Client: The target is a bacterial anti-sigma factor antagonist: MTVETKENGNEITIKPVGRLDTTTAPQLEIQINAVLEKAEQLILDFEELEYLSSAGLRVLLSAHKAFMKKGSGKMLICHVNETIYEVFEVTGFLDILNIE

The starting antibody Fv is: VH: QVQLQQSDAELVKPGASVKISCKASGYNFARITLHWVKQKPEQGLEWIGYIRLVIDETKYNEKFKGKATLTADKSSSTAYMQLNSLTSEDSAVYFCKMTGGRYWGQGTTLTVSS VL: DIVMTQSQKFMSTSLGNRVSVTCKASQNVNRRLAWFQQKPGQSPKTLIYSASRRKSGVPDRFTGSGSGTDFTLTINNVQSEDLAEYFCQQYKNSRLTFGGGTKLEIK

In silico complex, binder last:
Amino acid sequence: MTVETKENGNEITIKPVGRLDTTTAPQLEIQINAVLEKAEQLILDFEELEYLSSAGLRVLLSAHKAFMKKGSGKMLICHVNETIYEVFEVTGFLDILNIE
Amino acid sequence: QVQLQQSDAELVKPGASVKISCKASGYNFARITLHWVKQKPEQGLEWIGYIRLVIDETKYNEKFKGKATLTADKSSSTAYMQLNSLTSEDSAVYFCKMTGGRYWGQGTTLTVSS
Amino acid sequence: DIVMTQSQKFMSTSLGNRVSVTCKASQNVNRRLAWFQQKPGQSPKTLIYSASRRKSGVPDRFTGSGSGTDFTLTINNVQSEDLAEYFCQQYKNSRLTFGGGTKLEIK
Repeated sequence: MTVETKENGNEITIKPVGRLDTTTAPQLEIQINAVLEKAEQLILDFEELEYLSSAGLRVLLSAHKAFMKKGSGKMLICHVNETIYEVFEVTGFLDILNIE
Repeated sequence: QVQLQQSDAELVKPGASVKISCKASGYNFARITLHWVKQKPEQGLEWIGYIRLVIDETKYNEKFKGKATLTADKSSSTAYMQLNSLTSEDSAVYFCKMTGGRYWGQGTTLTVSS
Repeated sequence: DIVMTQSQKFMSTSLGNRVSVTCKASQNVNRRLAWFQQKPGQSPKTLIYSASRRKSGVPDRFTGSGSGTDFTLTINNVQSEDLAEYFCQQYKNSRLTFGGGTKLEIK
């Protein structure tokens, strides 16, 4: 998995490419944590994400909770393909995470 | 192919308990959230609660707290709803379904009759 | 709770016509809206999820539109097998709520 990051002021976009699984989830977690304090809008662009495991879901939940605890800023997940959307739907994470 | 297979219809006496099952196949059971829904004839659909297996969380509609208990057995890919202290008001068709709009069980008819 | 309202309880139409079933949410549900069909004595059959996405195997004469609070299920070229009750359901949050249903009658 590769991770592309763009910053435009307090709006930060992180684009993971490939698979978000047990071996790669920590890479995304590190990138999210690095921008947590300065981000008023974190966008996770899933356009090139092909797979999402339970480990990946836990990283996303932890990041969501971190923004809630911080009290400012929001995390948004976008460009989710049909396969990844179904994972969010069947896990019930659509009502936890902000997914477009 | 995702499939939710529910247990057969039940005829029970008032005051008894019943346990309705919902076996899921075609998806990783440990990752799903299953909801239970009540439908009485000529009435709307009523949400009972869910079990969210990825984080082992249950939540109930306040109306059904104490009436319904939701459990699951991950080894058999089966969710359960137990209904206690049955009355005629509990006579209905009960559905399990996944959170989204796509997957419904076939329904289990419960008749509570003296 | 997010209240889902289907103001049309009954609708009547003729074969081949176009009908629109409406559903209104009391709060923004984004695109987390499903439509399902139910015939007497049968389990619900999902037609549309995510407001406009047709479930596999559903004829393309069924279309969903809308987002936010106002949603429409459109049935083009109504067929005799479309005689049923149609419900909307929101899943914006895990406390699912349902519309009251719209019964479609075919003359």

Consultant: Every structure and effect I describe is a computed prediction, not a measurement, and real binding may differ.

Client: Numbering runs sequentially along each chain, with H: for heavy, L: for light and no prefix for the target. What do H:R31I and H:G100A do?

Consultant: Computed binding goes up, and this candidate becomes the parent, the base for further swaps. H:R31 hydrogen-bonds to the L52 backbone, whereas H:I31 rests against T91. H:G100 only grazes E89, but H:A100 sits against it and adds a backbone hydrogen bond. A closer fit at either site could explain the gain.

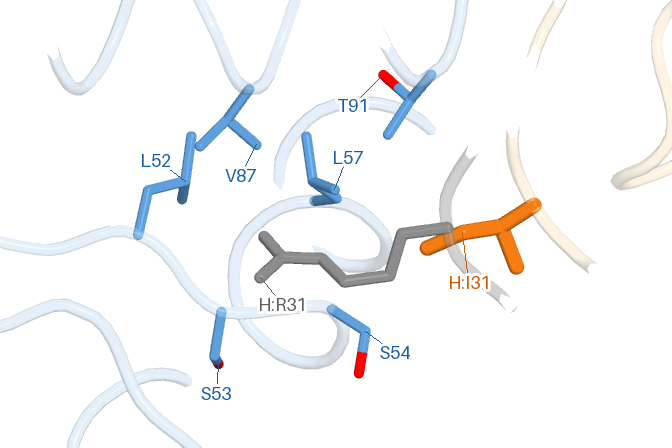
H:R31I near L52, S54 and T91, with the old side chain gray, the new one orange and target residues blue. In every panel, a dashed line is a polar contact in that particular model; the discussion ignores those that don't recur across predictions.

Client: What about H:Y103H, L:R32N and L:Y49G?

Consultant: They are predicted to be neutral together, so the parent stays. H:Y103 loses its hydrogen bond to E86, L:R32 its bonds to the L94, L97 and I99 backbone, and L:Y49 its contact with Y85. New interactions, including a salt bridge from L:R53 to E82, may compensate.

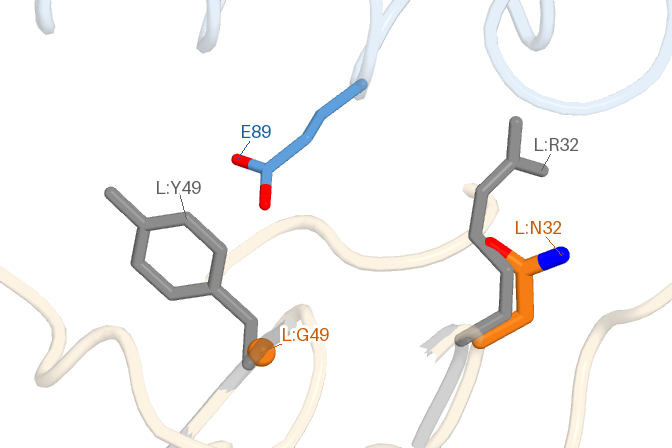
L:R32N and L:Y49G with E89, the old binder overlaid on the new pose.

Client: And H:Y27M with L:N93W?

Consultant: That candidate ranks lower. Methionine meets V90 as the tyrosine does, and tryptophan, like asparagine, hardly reaches D95. Neither adds a contact of its own, while H:T33 slips off G92 and H:M98 off E89.

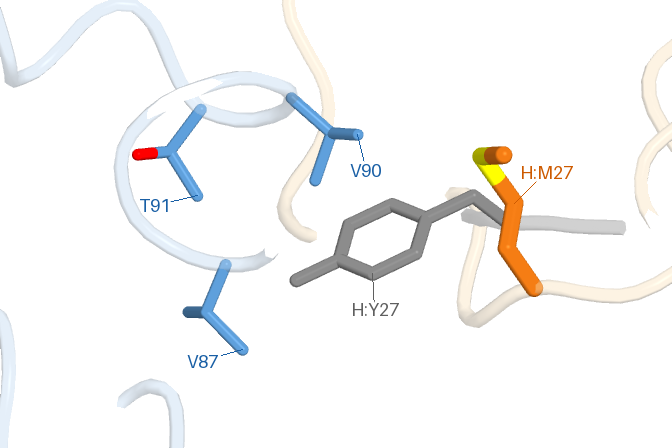
H:Y27M beside V87, V90 and T91.

Client: How do H:A100I, L:Y49I and L:S50A fare?

Consultant: Predicted affinity falls. H:I100 still touches E89, but the backbone hydrogen bonds from H:100 and H:101 to that residue disappear, and both light-chain positions leave Y85. Branched isoleucine may crowd the heavy-chain loop, though its effect isn't isolated.

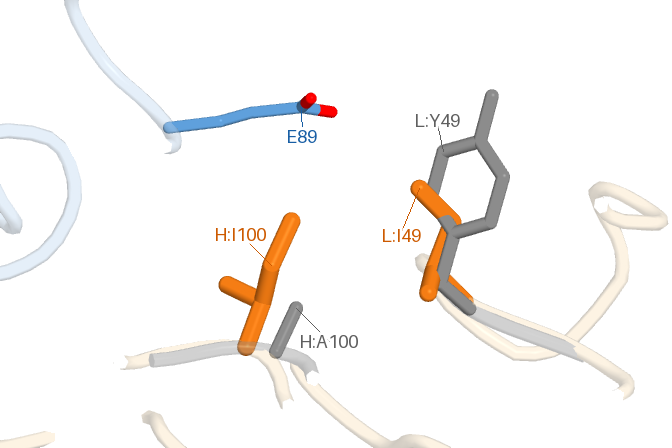
H:A100I and L:Y49I around E89, the old binder overlaid on the new pose.

Client: What does H:V54I do alone?

Consultant: It is expected to enhance affinity and is carried forward. Both side chains lie against F93 from CDR-H2, so no new partner explains the gain. Isoleucine's extra carbon plausibly covers that hydrophobic surface more fully.

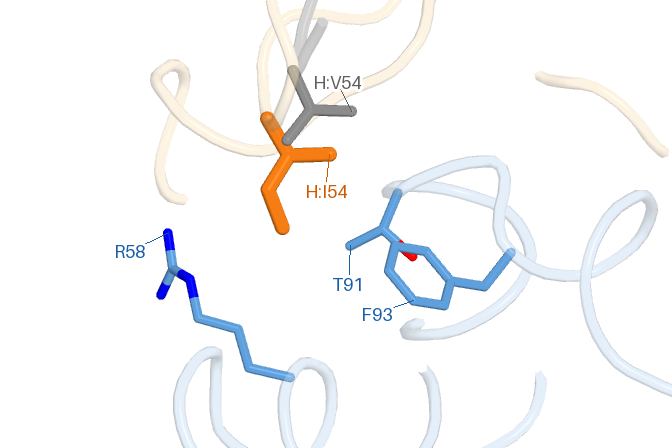
H:V54I with R58, T91 and F93.

Client: Suppose we combine H:Y27D and H:R102K.

Consultant: Computed binding goes down sharply. Short, charged aspartate gives up the ring's contact with V90. Lysine keeps the arginine's salt bridges to E82 and E86, though not its hydrogen bond to the E82 backbone. I suspect the lost ring, but either swap could contribute.

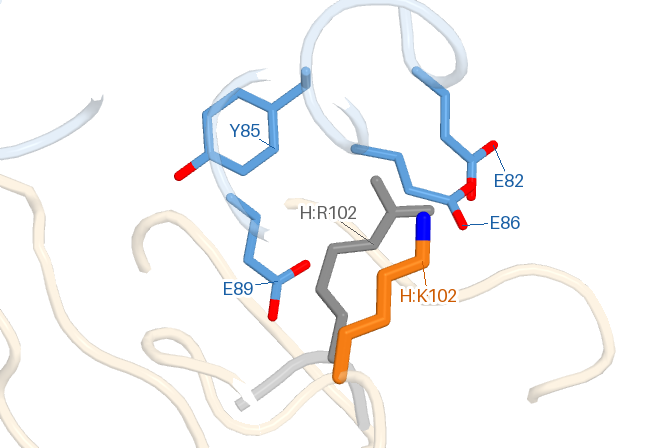
H:R102K among E82, Y85, E86 and E89.

Client: And H:T99L by itself?

Consultant: It ranks about level and isn't kept. A backbone hydrogen bond to E89 gives way to leucine lying across E89 and V90, while neighboring H:M98 loses contact with both. It looks like an even exchange.

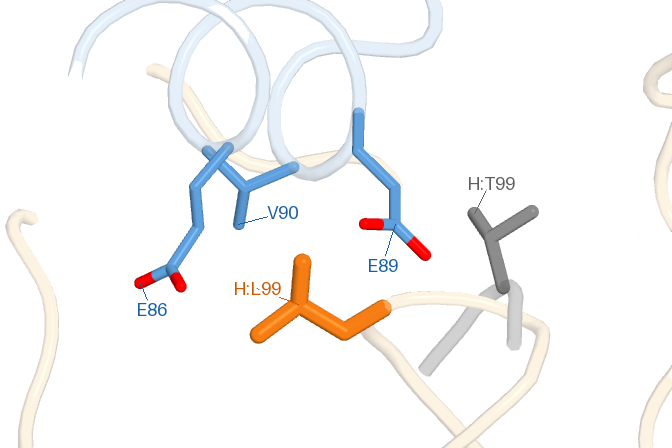
H:T99L near E86, E89 and V90, the old binder overlaid on the new pose.

Client: What happens with H:T99K and H:R102T?

Consultant: Predicted affinity falls steeply. In the parent, H:T99 hydrogen-bonds to E89 and H:R102 pairs with E82 and E86. This candidate can't be placed reliably on the target, so disruption of CDR-H3's fit to that acidic helix is only a guess.

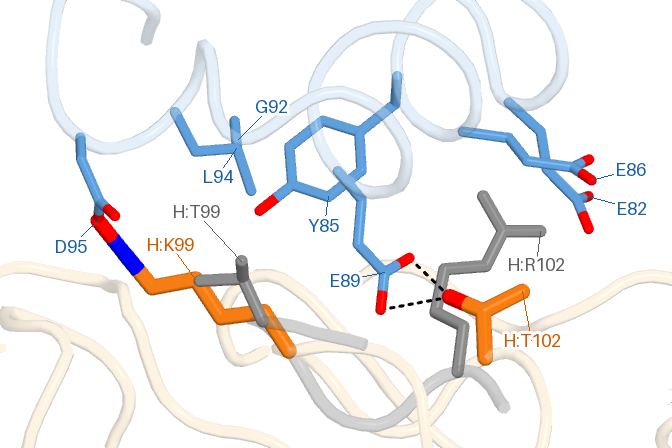
H:R102T and H:T99K with E82, E86, E89 and G92.

Client: How about H:N28D plus H:I32L?

Consultant: The pair is predicted to be beneficial and joins the parent. Neither residue at H:28 holds a steady contact, and leucine meets V90 as isoleucine does. H:Y103 now reaches V90 too, so the altered branching may let nonpolar side chains gather around it better, though the swaps aren't separated.

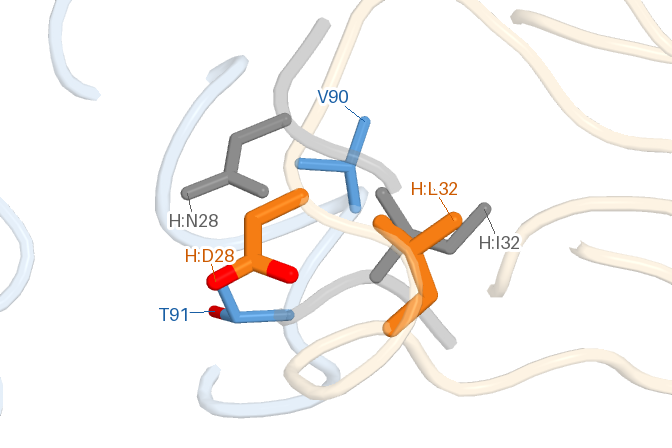
H:I32L and H:N28D with V90 and T91.

Client: What of H:Y27W, H:I31V and H:Y103V?

Consultant: They are expected to reduce affinity. H:V31 keeps the contacts with S54 and T91, and H:W27 covers V87 and V90, but both tyrosines' hydrogen bonds to E86 vanish. H:V103 also falls short of V90. Tyrosine seems suited here, offering a ring for valine and a hydroxyl for glutamate.

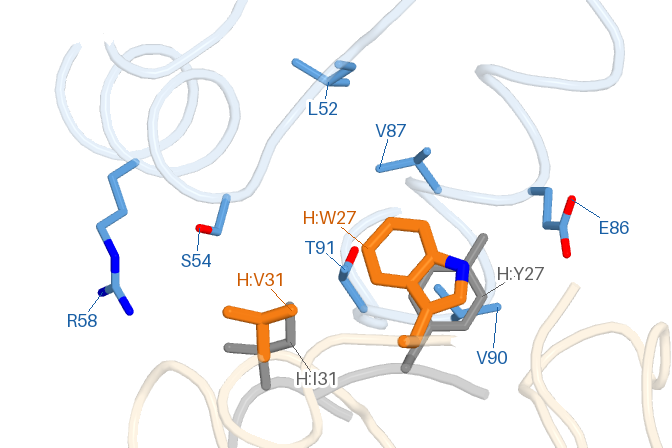
H:I31V and H:Y27W near S54, E86, V87, V90 and T91.

Client: And H:I55L with H:T99V?

Consultant: Predicted affinity rises, making this the parent. H:L55 just brushes I96, where isoleucine has no steady partner. H:V99 settles against E89, which threonine only skims, and H:R102 gains a salt bridge to E82. Replacing a hydroxyl with a methyl may seat the loop better, but the credit belongs to the pair.

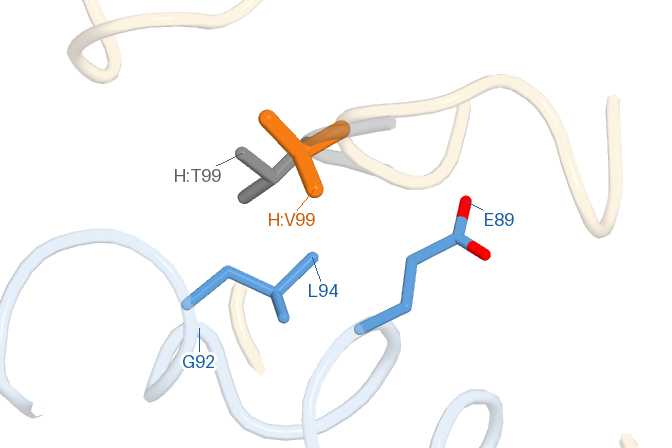
H:T99V beside E89, G92 and L94.

Client: What do H:G101A and H:R102L give?

Consultant: A candidate that ranks far lower. H:101 loses its backbone hydrogen bond to E89, and leucine moves onto V90, forfeiting arginine's salt bridges to E82 and E89. The binder shifts, breaking the backbone pairing of H:T33 with V90, so the damage appears to spread beyond CDR-H3.

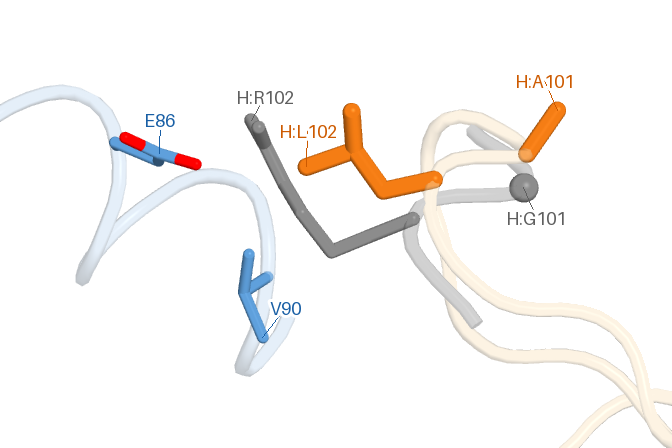
H:R102L and H:G101A with E86 and V90, the old binder overlaid on the new pose.

Client: How about H:R102N with L:S56R?

Consultant: That is predicted to be deleterious. Short, neutral asparagine can't form those salt bridges and scarcely reaches E89. L:R56 offers no replacement despite its charge, and the backbone hydrogen bond from L:S56 to E82 is lost.

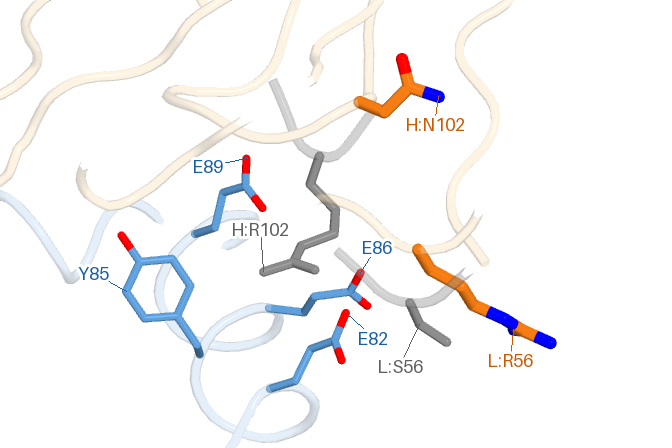
H:R102N and L:S56R with E82, Y85, E86 and E89.

Client: And H:M98I with L:R32L?

Consultant: Computed binding goes down. H:I98 retains methionine's contacts with E89 and V90, but leucine's side chain can't reproduce arginine's hydrogen bonds to the L94 and I99 backbone. H:A100 and H:G101 also lose their bonds to E89, so either site could be responsible.

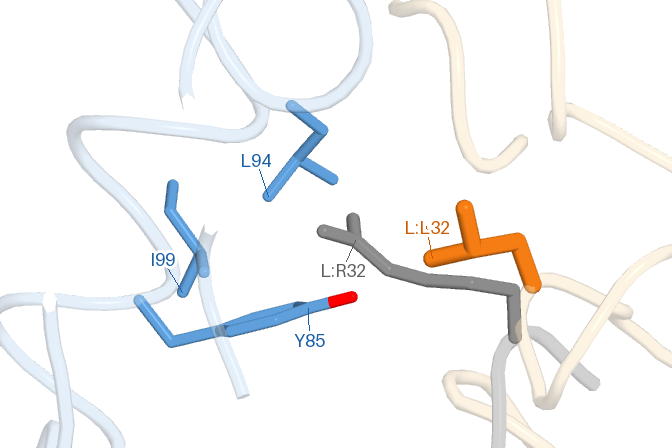
L:R32L near Y85, L94 and I99.

Client: What if L:S94G accompanies H:G101A and H:R102L?

Consultant: Predicted affinity again falls far below the parent's. H:A101 lets go of E89, H:L102 trades the salt bridges for V90, and H:L32 and H:T33 lose their hold on that valine. L:S94G brings no rescue and removes a hydrogen bond to D95.

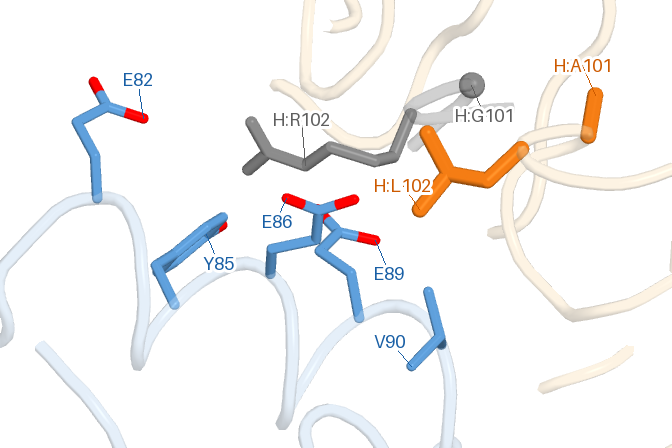
H:R102L and H:G101A with E82, E86, E89 and V90.

Client: How do H:Y103Q and L:S50P compare with the parent?

Consultant: They rank lower. Glutamine keeps none of the tyrosine's contacts with E86 and V90, and proline loses serine's contact with Y85. CDR-H2 picks up L57, L61 and F93, apparently without making up the difference.

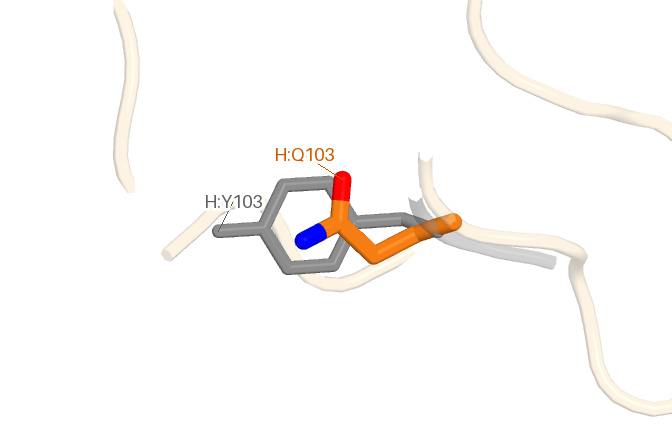
H:Y103Q, the old binder overlaid on the new pose, with no target residue close enough to draw.

Client: And H:V99G with H:G101A and H:R102L?

Consultant: Computed binding goes up, and all three are kept. Glycine surrenders valine's close contact with E89, but H:A101 now preserves the backbone hydrogen bond to it. H:L102 lies along E86 and E89 in place of arginine and its salt bridges. H:Y27 gains a hydrogen bond to E86, and H:D28 another to S54.

Only H:V99G separates this candidate from the pair that ranks far lower. Glycine probably supplies the room or flexibility the loop needs to accommodate the other swaps; its effect alone is untested.

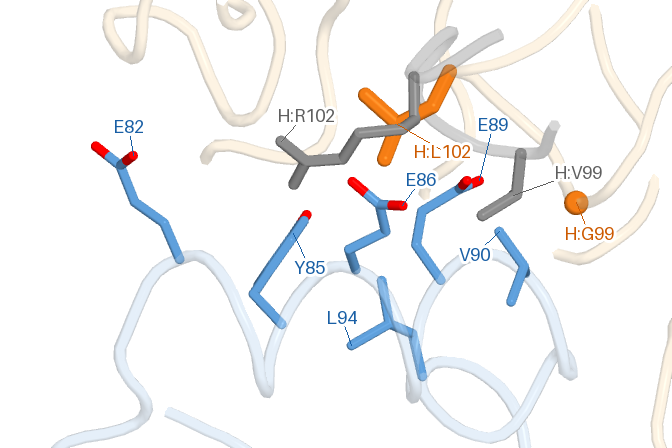
H:R102L and H:V99G with Y85, E86, E89 and V90.

Client: Which design comes out best overall?

Consultant: That last candidate, with predicted affinity far above the start: VH: QVQLQQSDAELVKPGASVKISCKASGYDFAILTLHWVKQKPEQGLEWIGYIRLILDETKYNEKFKGKATLTADKSSSTAYMQLNSLTSEDSAVYFCKMGAALYWGQGTTLTVSS VL: DIVMTQSQKFMSTSLGNRVSVTCKASQNVNRRLAWFQQKPGQSPKTLIYSASRRKSGVPDRFTGSGSGTDFTLTINNVQSEDLAEYFCQQYKNSRLTFGGGTKLEIK

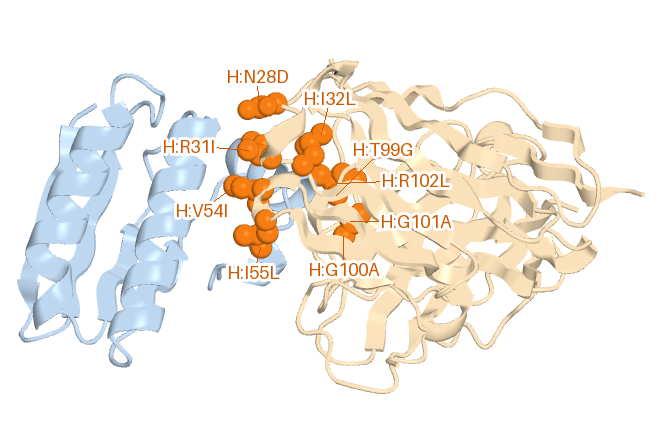
The whole final complex, target pale blue and binder pale orange, with side chains that differ from the start as orange spheres.

Client: So what does this target want from a binder?

Consultant: The predictions favor nonpolar side chains around V90, from H:L32, H:M98 and the rings of H:Y27 and H:Y103, with those tyrosines also bonding to E86. They favor aliphatic residues nearby: H:I31 against T91, H:I54 against F93 and L61, and H:L55 against L61 and I96. Polar support comes from H:T33 on the V90 and T91 backbone, H:D28 at S54, H:R52 and L:S94 at D95, L:R32 at L94, and L:Y91 at Y85.

In CDR-H3, they favor small residues at H:100 and H:101 whose backbones can bond to E89. At H:102, arginine suits the acidic helix, yet leucine with H:A101 ranks higher provided H:99 is glycine. They argue against that pairing without the glycine, and generally against combinations that remove the tyrosines or pull the loop's backbone away from E89.